Biochemist: How does a small protein grip a surface where acidic side chains lie among aromatic rings and exposed backbone? That is the problem at this site on a DUF861 domain-containing protein from Gammaproteobacteria.

The target is: MRKAIVAALVFGVTFACSAAEHPVLMRGALLNGEIFADPRAESLDETSASGTVGARDLVVHESDDGCLQTGVYETGRNRYQVDEPYEHDEFMYFLQGGVTLSSGDGTVIEAVAGDGVLVPKGWTGTWDSAGYRKLYVIYDCPD

The starting 64-residue minibinder is: NKEEEFKKLMKEFKELAEKKLKELEDEEERKEVEKYTRLANYLIDPMHRSVKRIKKYLEKLKEV

This is the structural model for those sequences.
């Protein structure tokens, strides 16, 4: 009886907060990097032609089937030759730093903090960055 | 080099995922394979590329 009462009190609060889907806020004042204090944030080692650097990723939403993902990502120096076409669309908004994207047709874009970039499904090219922090949305939901 | 290791692990992932989708009949198991395939494909995206992550997804896929 004592164990059941204690367990009920702990899980009763949990059960009383039966979840419903709701909007998720990424508070702008925390986008200077403080948002990574969220315990859901993950520290990663990002590897590229420039070597390995530390990165931080906070996924704030991921659909059940993984086809929609959004969050905040921060990394250091990285360079990639993207030979395999993107299998998803990705929108990015650069909060700090940026990227140079070079396409096979000779198009080159340079994005800096305050810029939005869409990399469409099917893209190949060269990605070159001195490091950045971005908001991102990744989309690969079925029709 | 780490980029070559990433590409090797990604190839291993894709080969295993394809094999599992040919073998698995259970709808929920197939959905789990498709989920991790999407997550692994997001690592083709340069900004998320990590040997740590593709190793994690490969281990998850082996569990299905």
């Amino acid at each position: 009886m004592r164990k059941a009462i204690v367990a009920a009190l702990v899980f009763g609060v949990t059960f009383a907060c039966s979840a419903a889907e709701h909007p998720v806020l990424m508070r702008g004042a925390l986008l200077n990097g403080e948002i990574f204090a969220d315990p859901r944030a993950e520290s990663l080692d990002e590897t590229s032609a420039s070597g390995t650097v530390g990165a931080r990723d906070l996924v704030v939403h991921e659909s059940d089937d993984g086809c929609l993902q959004t969050g905040v990502y921060e990394t250091g120096r990285n360079r990639y030759q993207v030979d395999e076409p993107y299998e998803h669309d990705e929108f990015m908004y650069f909060l700090q730093g940026g990227v140079t994207l070079s396409s096979g047709d000779g198009t080159v874009i340079e994005a800096v903090a305050g810029d939005g970039v869409l990399v469409p499904k099917g893209w190949t090219g060269t990605w070159d960055s001195a490091g950045y922090r971005k908001l991102y949305v990744i989309y690969d939901c079925p029709d | 080099n780490k980029e070559e290791e990433f590409k090797k692990l990604m190839k291993e992932f894709k080969e295993l995922a394809e094999k599992k989708l040919k073998e698995l009949e259970d709808e929920e198991e197939r959905k789990e394979v498709e989920k991790y395939t999407r997550l692994a494909n997001y690592l083709i995206d340069p900004m998320h590329r990590s040997v740590k992550r593709i190793k994690k997804y490969l281990e998850k896929l082996k569990e299905v």

Structural biologist: It has to make up for the water that polar groups lose while fitting against the rings. All structures and binding effects here are model predictions, so experiments might show otherwise.

Biochemist: The first trial makes R38H and S50N in the binder. Arg38, in helix 2, forms a salt bridge with target Asp140, touches Cys67 and hydrogen-bonds to the Asp65 and Asp140 backbones. Loop residue Ser50 bonds to the backbone of target Asp45. What consequence does this have for binding?

Structural biologist: Predicted binding becomes weaker. No reliable pose emerges. Histidine may lack arginine's reach and charge, but either mutation could be responsible.

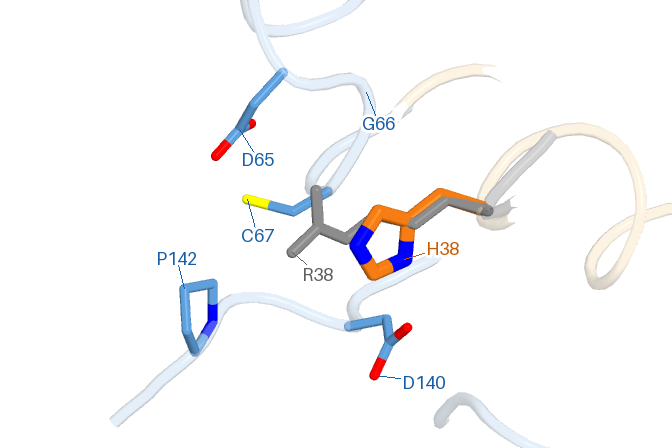
R38H is overlaid on the earlier pose, old side chain gray and new orange, with target Asp65, Cys67 and Asp140 in blue. Each close-up shows one of several predicted models, with close polar atoms joined by dashes; the text counts only contacts that most of the models share.

Biochemist: Glu3, in helix 1, touches target Ser48 and bonds to the Ala49 backbone. Lys35, in helix 2, pairs with target Glu62 and touches Asp65. Would E3R with K35E make binding worse or better?

Structural biologist: Worse, by prediction, and the binder's placement is uncertain. One possible cause is repulsion between Glu35 and those target acids.

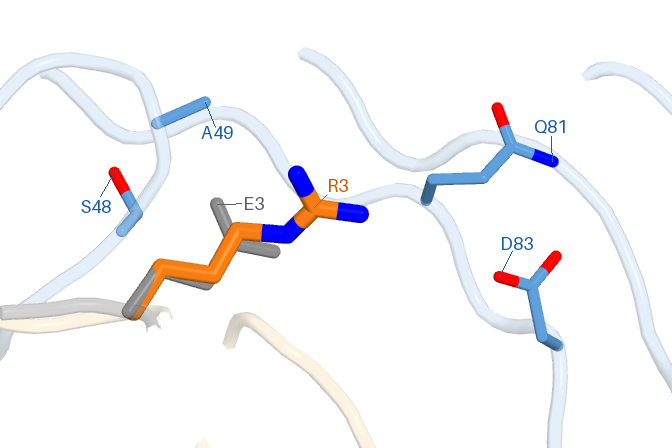
E3R is overlaid on the earlier pose near target Ser48 and Ala49.

Biochemist: Binder Asp45, in the loop, rests against target Tyr86 near the like-charged Glu90, while Lys56 in helix 3 has no lasting contact. Do D45L and K56R, with E3W beside target Ser48, reduce the hold?

Structural biologist: Yes, the modelled hold is reduced, with no dependable pose. Removing an apparent repulsion is evidently not enough in this combination.

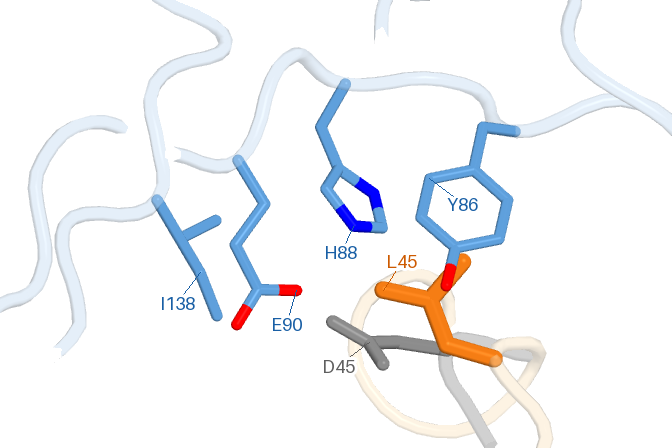
D45L is overlaid on the earlier pose near target Tyr86 and Glu90.

Biochemist: Lys14, in helix 1, forms a salt bridge with target Glu87, and binder Ser50 has its bond to the target backbone. Is K14Y with S50A deleterious?

Structural biologist: Yes, it is predicted to be deleterious. The new contacts are unclear, though neither replacement can reproduce the original polar interaction.

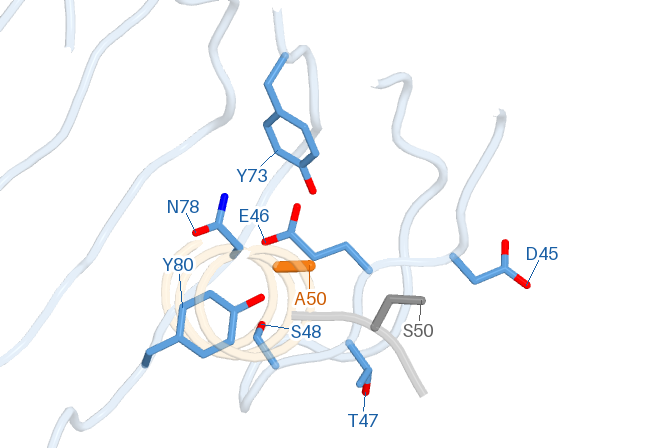
S50A is overlaid on the earlier pose near target Asp45 and Thr47.

Biochemist: Loop residue Met47 lies among target Glu90, Met92, Trp127, Tyr132 and Lys134, its backbone bonded to Tyr73. Arg53, in helix 3, pairs with target Glu42 and Asp57. Do M47Y and R53W bring stronger binding than the current lead's?

Structural biologist: No, computed binding weakens greatly, and no convincing arrangement appears. Bulky rings may fit poorly, and tryptophan cannot form salt bridges.

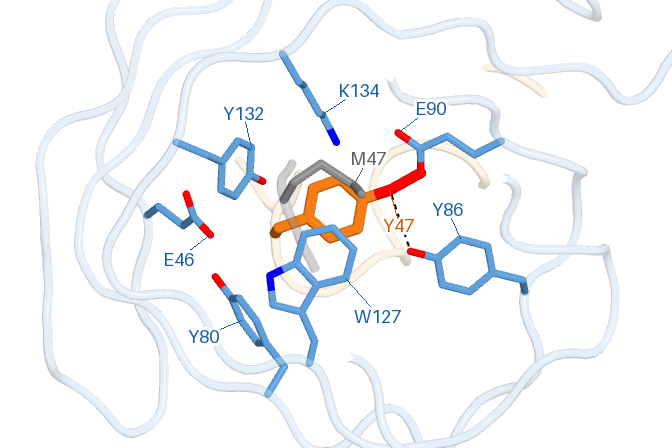
M47Y is shown with target Glu90, Trp127 and Tyr132.

Biochemist: R38H and R53W replace both those acid-paired arginines, while K52R changes a helix 3 lysine bonded to the backbone of target Ser43. Harmful or helpful?

Structural biologist: Harmful, the predictions suggest. Lost charge pairing is plausible, but there is no trustworthy pose to check. The starting design remains the current lead.

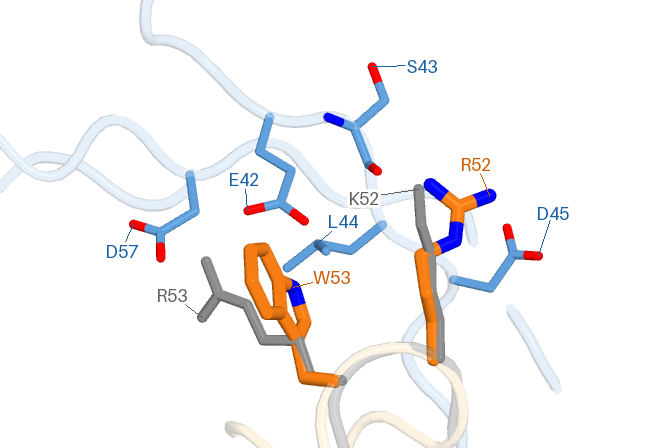
R53W and K52R are overlaid on the earlier pose near target Glu42, Ser43 and Asp57.

Biochemist: Met47 occupies its pocket by target Trp127, and loop residue Arg49 touches target Tyr80 and bonds backbone to backbone with Thr47. What do M47L and R49N do to binding?

Structural biologist: Predicted binding becomes stronger, making this the current lead. Leu47 keeps the bond to target Tyr73 and touches Tyr73, Asn78, Tyr80 and Trp127. Asn49 hydrogen-bonds to target Ala49 and Ser50. Together these may outweigh a lost bond between binder Pro46 and target Tyr80.

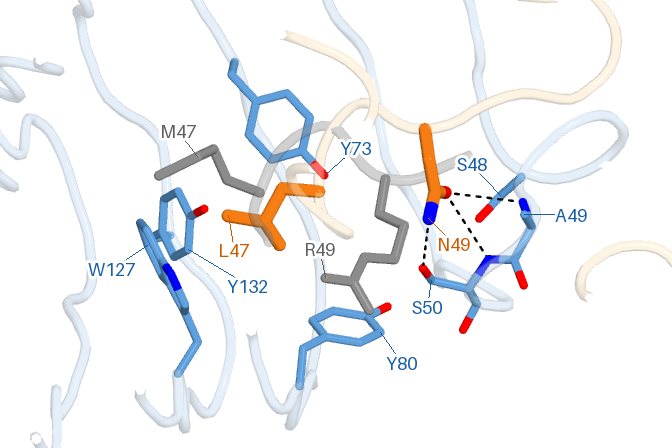
M47L and R49N are shown with target Ala49, Ser50, Tyr73 and Trp127.

Biochemist: Binder Lys14 now has no steady partner, and Leu47 sits among those rings. Would K14R with L47H be worse or better?

Structural biologist: Neither, with predicted binding about the same, so the current lead stays. Arg14 pairs with target Glu84, and His47 bonds to target Glu90 and Lys134. These gains may be offset by lost packing, including that of binder Tyr42 against target Gln69.

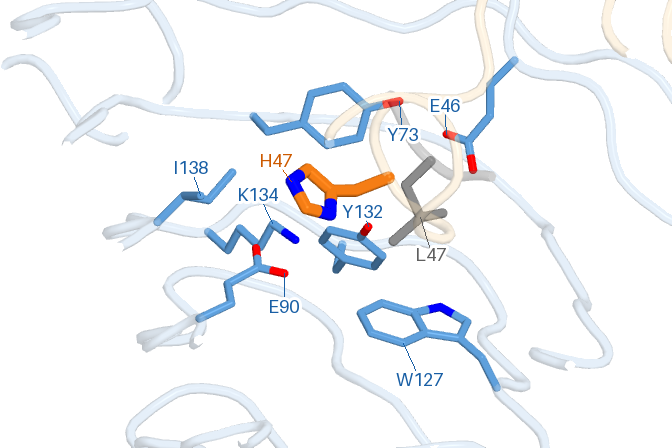
L47H is shown with target Tyr73, Glu90 and Lys134.

Biochemist: Lys2, in helix 1, bonds to the backbone of target Glu46. In the loop, His48 touches target Tyr73 and Tyr136, and Asn49 holds target Ala49 and Ser50. Do K2E, H48G and N49V loosen the grip?

Structural biologist: Yes, the expected grip is looser. Glu2 lies near the like charge of target Asp45, Gly48 only grazes the surface, and the Val49 backbone bonds to target Thr47 and Tyr80. Binder Arg38 loses its bond to the target Asp140 backbone. Repulsion may contribute, but no mutation is isolated.

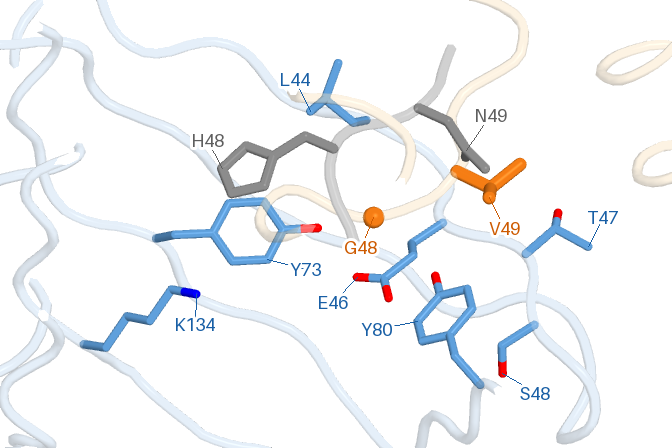
N49V and H48G are shown with target Thr47, Tyr73 and Tyr80.

Biochemist: Tyr42, in helix 2, lies against target Gln69, His88 and Ile138 and bonds to the Gly66 backbone. Loop residue Pro46 touches target Tyr80 and Val82 and bonds to target Ser50. Is Y42A with P46Y deleterious?

Structural biologist: Yes, severely so in the prediction, which settles on no clear pose. Alanine probably leaves a gap, while replacing proline may relax the loop's shape.

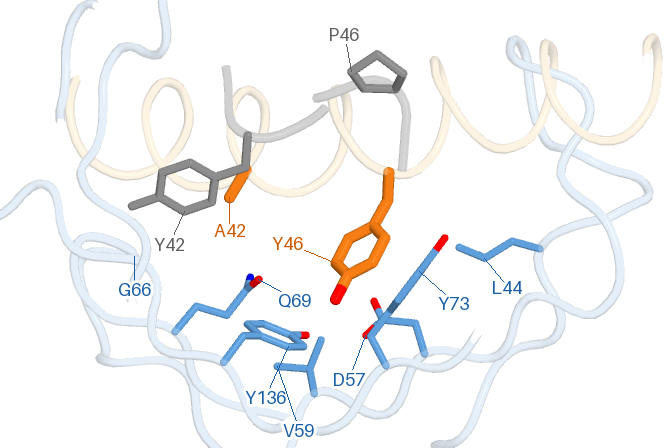
P46Y and Y42A are overlaid on the earlier pose near target Gly66, Gln69 and Tyr73.

Biochemist: Leu47 and His48 both touch target Tyr73, and Asn49 bonds to target Ala49 and Ser50. Do L47H, H48G and N49V bring stronger binding than the current lead's?

Structural biologist: Yes, far stronger binding is predicted, and this becomes the current lead. The binder shifts. His47 rests on target Tyr73, the Gly48 backbone bonds to that tyrosine, and Val49 pairs backbones with target Asp45. Binder Asp45 leaves target Tyr86 and Glu90 for Tyr80, and binder Leu39 gains contact with target Gly66.

All three mutations appear in earlier combinations without benefit, so context seems to matter. Perhaps glycine's flexibility lets this particular loop reseat.

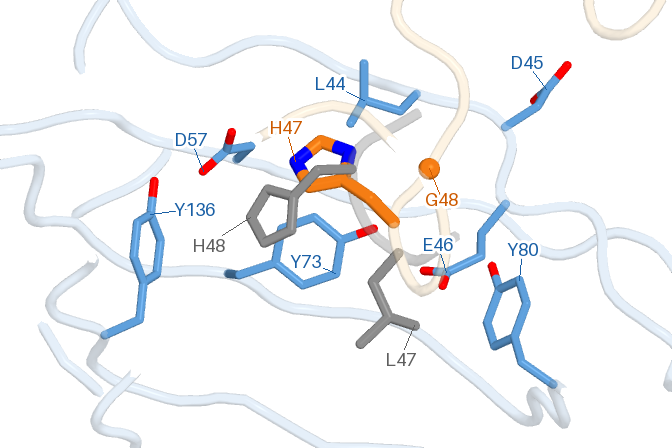
L47H and H48G are shown with target Asp45, Tyr73 and Tyr80.

Biochemist: His47 now touches target Tyr73, and Arg53 still pairs with target Glu42 and Asp57. Is H47V with R53H harmful or helpful?

Structural biologist: Very harmful, as modelled. Val47 bonds through its backbone to target Tyr73, and His53 reaches only target Glu42. The pose moves, and binder Gly48 and Val49 lose their backbone bonds. That and the missing salt bridges probably explain the drop.

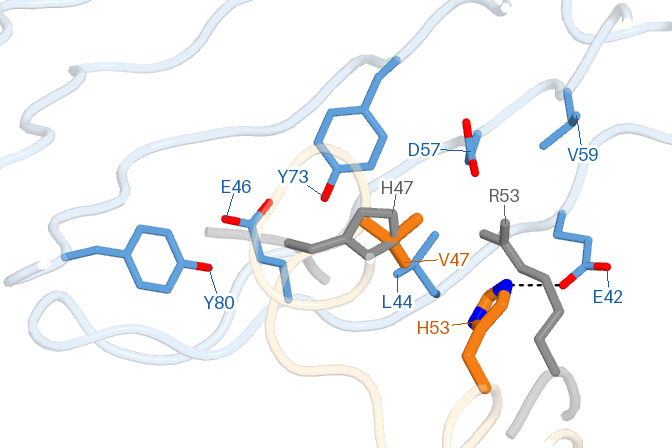
H47V and R53H are shown with target Glu42, Asp57 and Tyr73.

Biochemist: Glu3 now touches target Thr47. In helix 2, Lys35 bonds to the backbone of target Asp64, and Leu39 meets target Glu62 and Gly66. What follows from E3L, K35I and L39F?

Structural biologist: Computed binding becomes much weaker, with no credible pose. Added hydrophobic groups may suit these polar surfaces poorly.

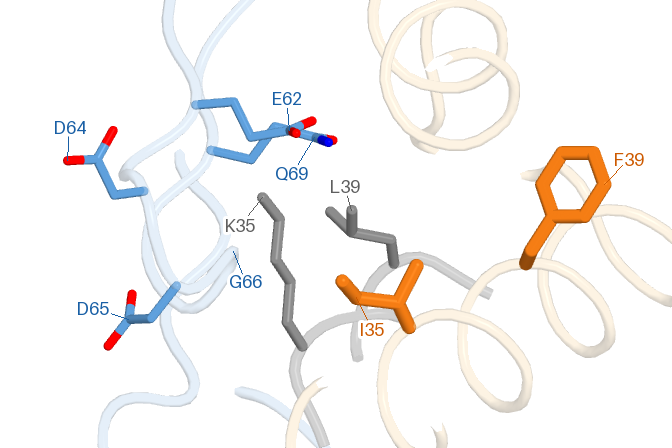
K35I and L39F are overlaid on the earlier pose near target Glu62, Asp64 and Gly66.

Biochemist: Lys35 and Leu39 have those same contacts, and Tyr42 still bonds to target Gly66. Would K35Q, L39F and Y42F be worse or better?

Structural biologist: Far worse, by prediction. Gln35 and Phe39 keep similar contacts, while Phe42 keeps its packing but lacks the hydroxyl for that bond. This may matter, but new hydrogen bonds appear elsewhere, so the contacts don't fully explain so large a loss.

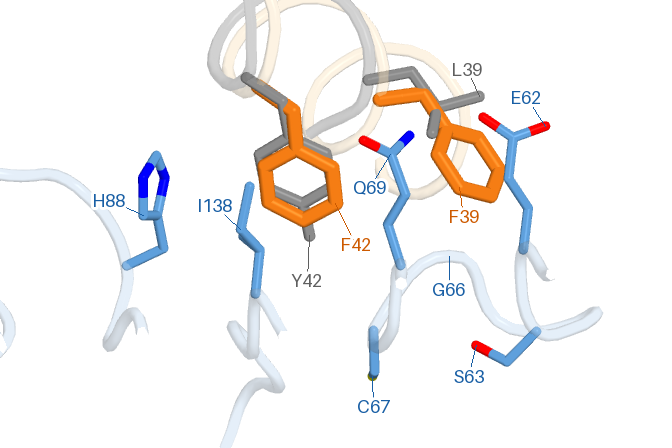
Y42F and L39F are shown with target Glu62, Gly66 and His88.

Biochemist: Glu3 meets target Thr47, Arg38 bonds to the backbones of target Asp65 and Asp140, and Leu39 covers target Gly66. Do E3K, R38N and L39Q reduce the hold?

Structural biologist: Yes, the predicted hold falls sharply, and the geometry is unresolved. Among other possibilities, asparagine may be too short to span both target loops.

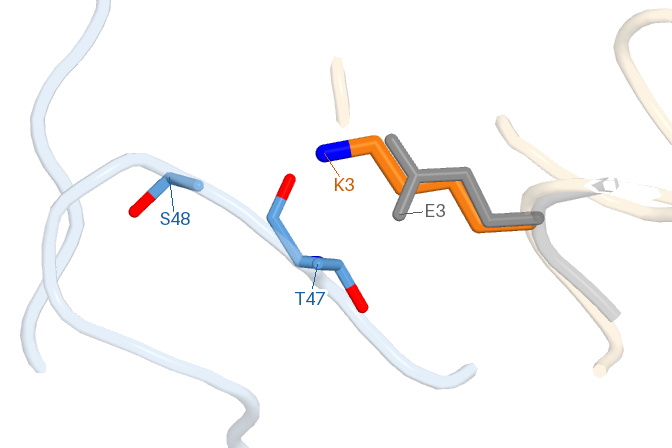
E3K is overlaid on the earlier pose near target Thr47 and Ser48.

Biochemist: Asn41, in helix 2, bonds to target Glu87, with Leu39 on target Glu62 and Gly66, and His47 on target Tyr73. Are L39I, N41I and H47N deleterious?

Structural biologist: Yes, strongly deleterious in the model. Ile39 retains only target Glu62, Ile41 touches target Glu87 without bonding, and the Asn47 backbone bonds to target Tyr73. The binder shifts, and its Tyr42 trades target Gly66 and His88 for Asp57, suggesting that helix 2 sits less well.

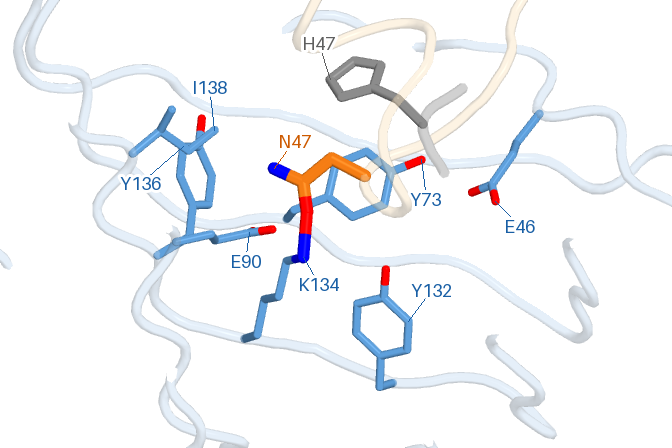
H47N is shown with target Tyr73, Glu90 and Lys134.

Biochemist: Pro46 nestles against target Tyr80, Tyr86 and Trp127, and Val49 pairs backbones with target Asp45. Do P46I and V49Q bring stronger binding than the current lead's?

Structural biologist: No, predicted binding weakens greatly. Gln49 keeps the backbone bond, but Ile46 makes no lasting contact. That points to the loss of proline, without isolating it.

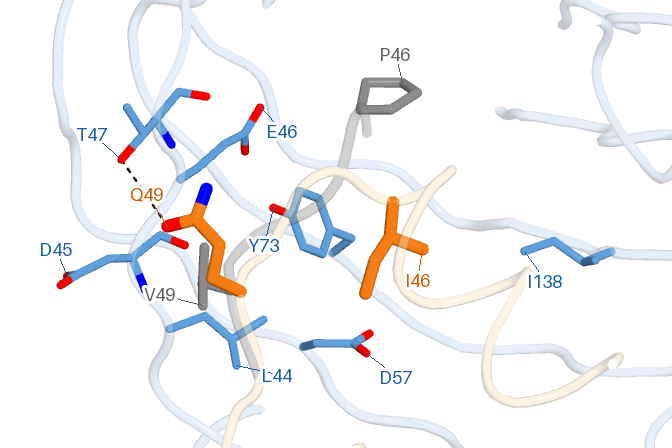
P46I and V49Q are shown near target Asp45 and Tyr73, with the old binder overlaid on the new pose.

Biochemist: Which design is best overall?

Structural biologist: The one carrying M47H, H48G and R49V relative to the start. It is predicted to bind far better, with a confidently modelled interface.

Its sequence is: NKEEEFKKLMKEFKELAEKKLKELEDEEERKEVEKYTRLANYLIDPHGVSVKRIKKYLEKLKEV

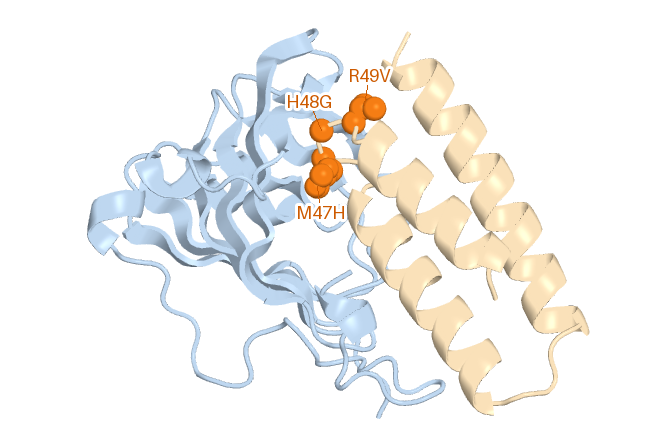
The final complex shows the target in pale blue and the binder in pale orange, with side chains that differ from the start as orange spheres.

Biochemist: So what does this target want from a binder?

Structural biologist: The predictions favor a loop with Pro46 against the target's aromatic rings, followed by histidine, glycine and valine as a unit, engaging target Tyr73 and the backbone of target Asp45. On helix 2, they favor Tyr42 for both packing and hydrogen bonding, leucine at 39, and polar Lys35, Arg38 and Asn41 to bond with the target's acidic loops. On helix 3, Arg53 supplies positive charge for target Glu42 and Asp57.

They disfavor shortening those arginines, replacing the proline or tyrosine, placing acids beside target acids, and trading polar contacts for hydrophobic bulk. Every trial combines mutations, so each single-position preference remains an inference.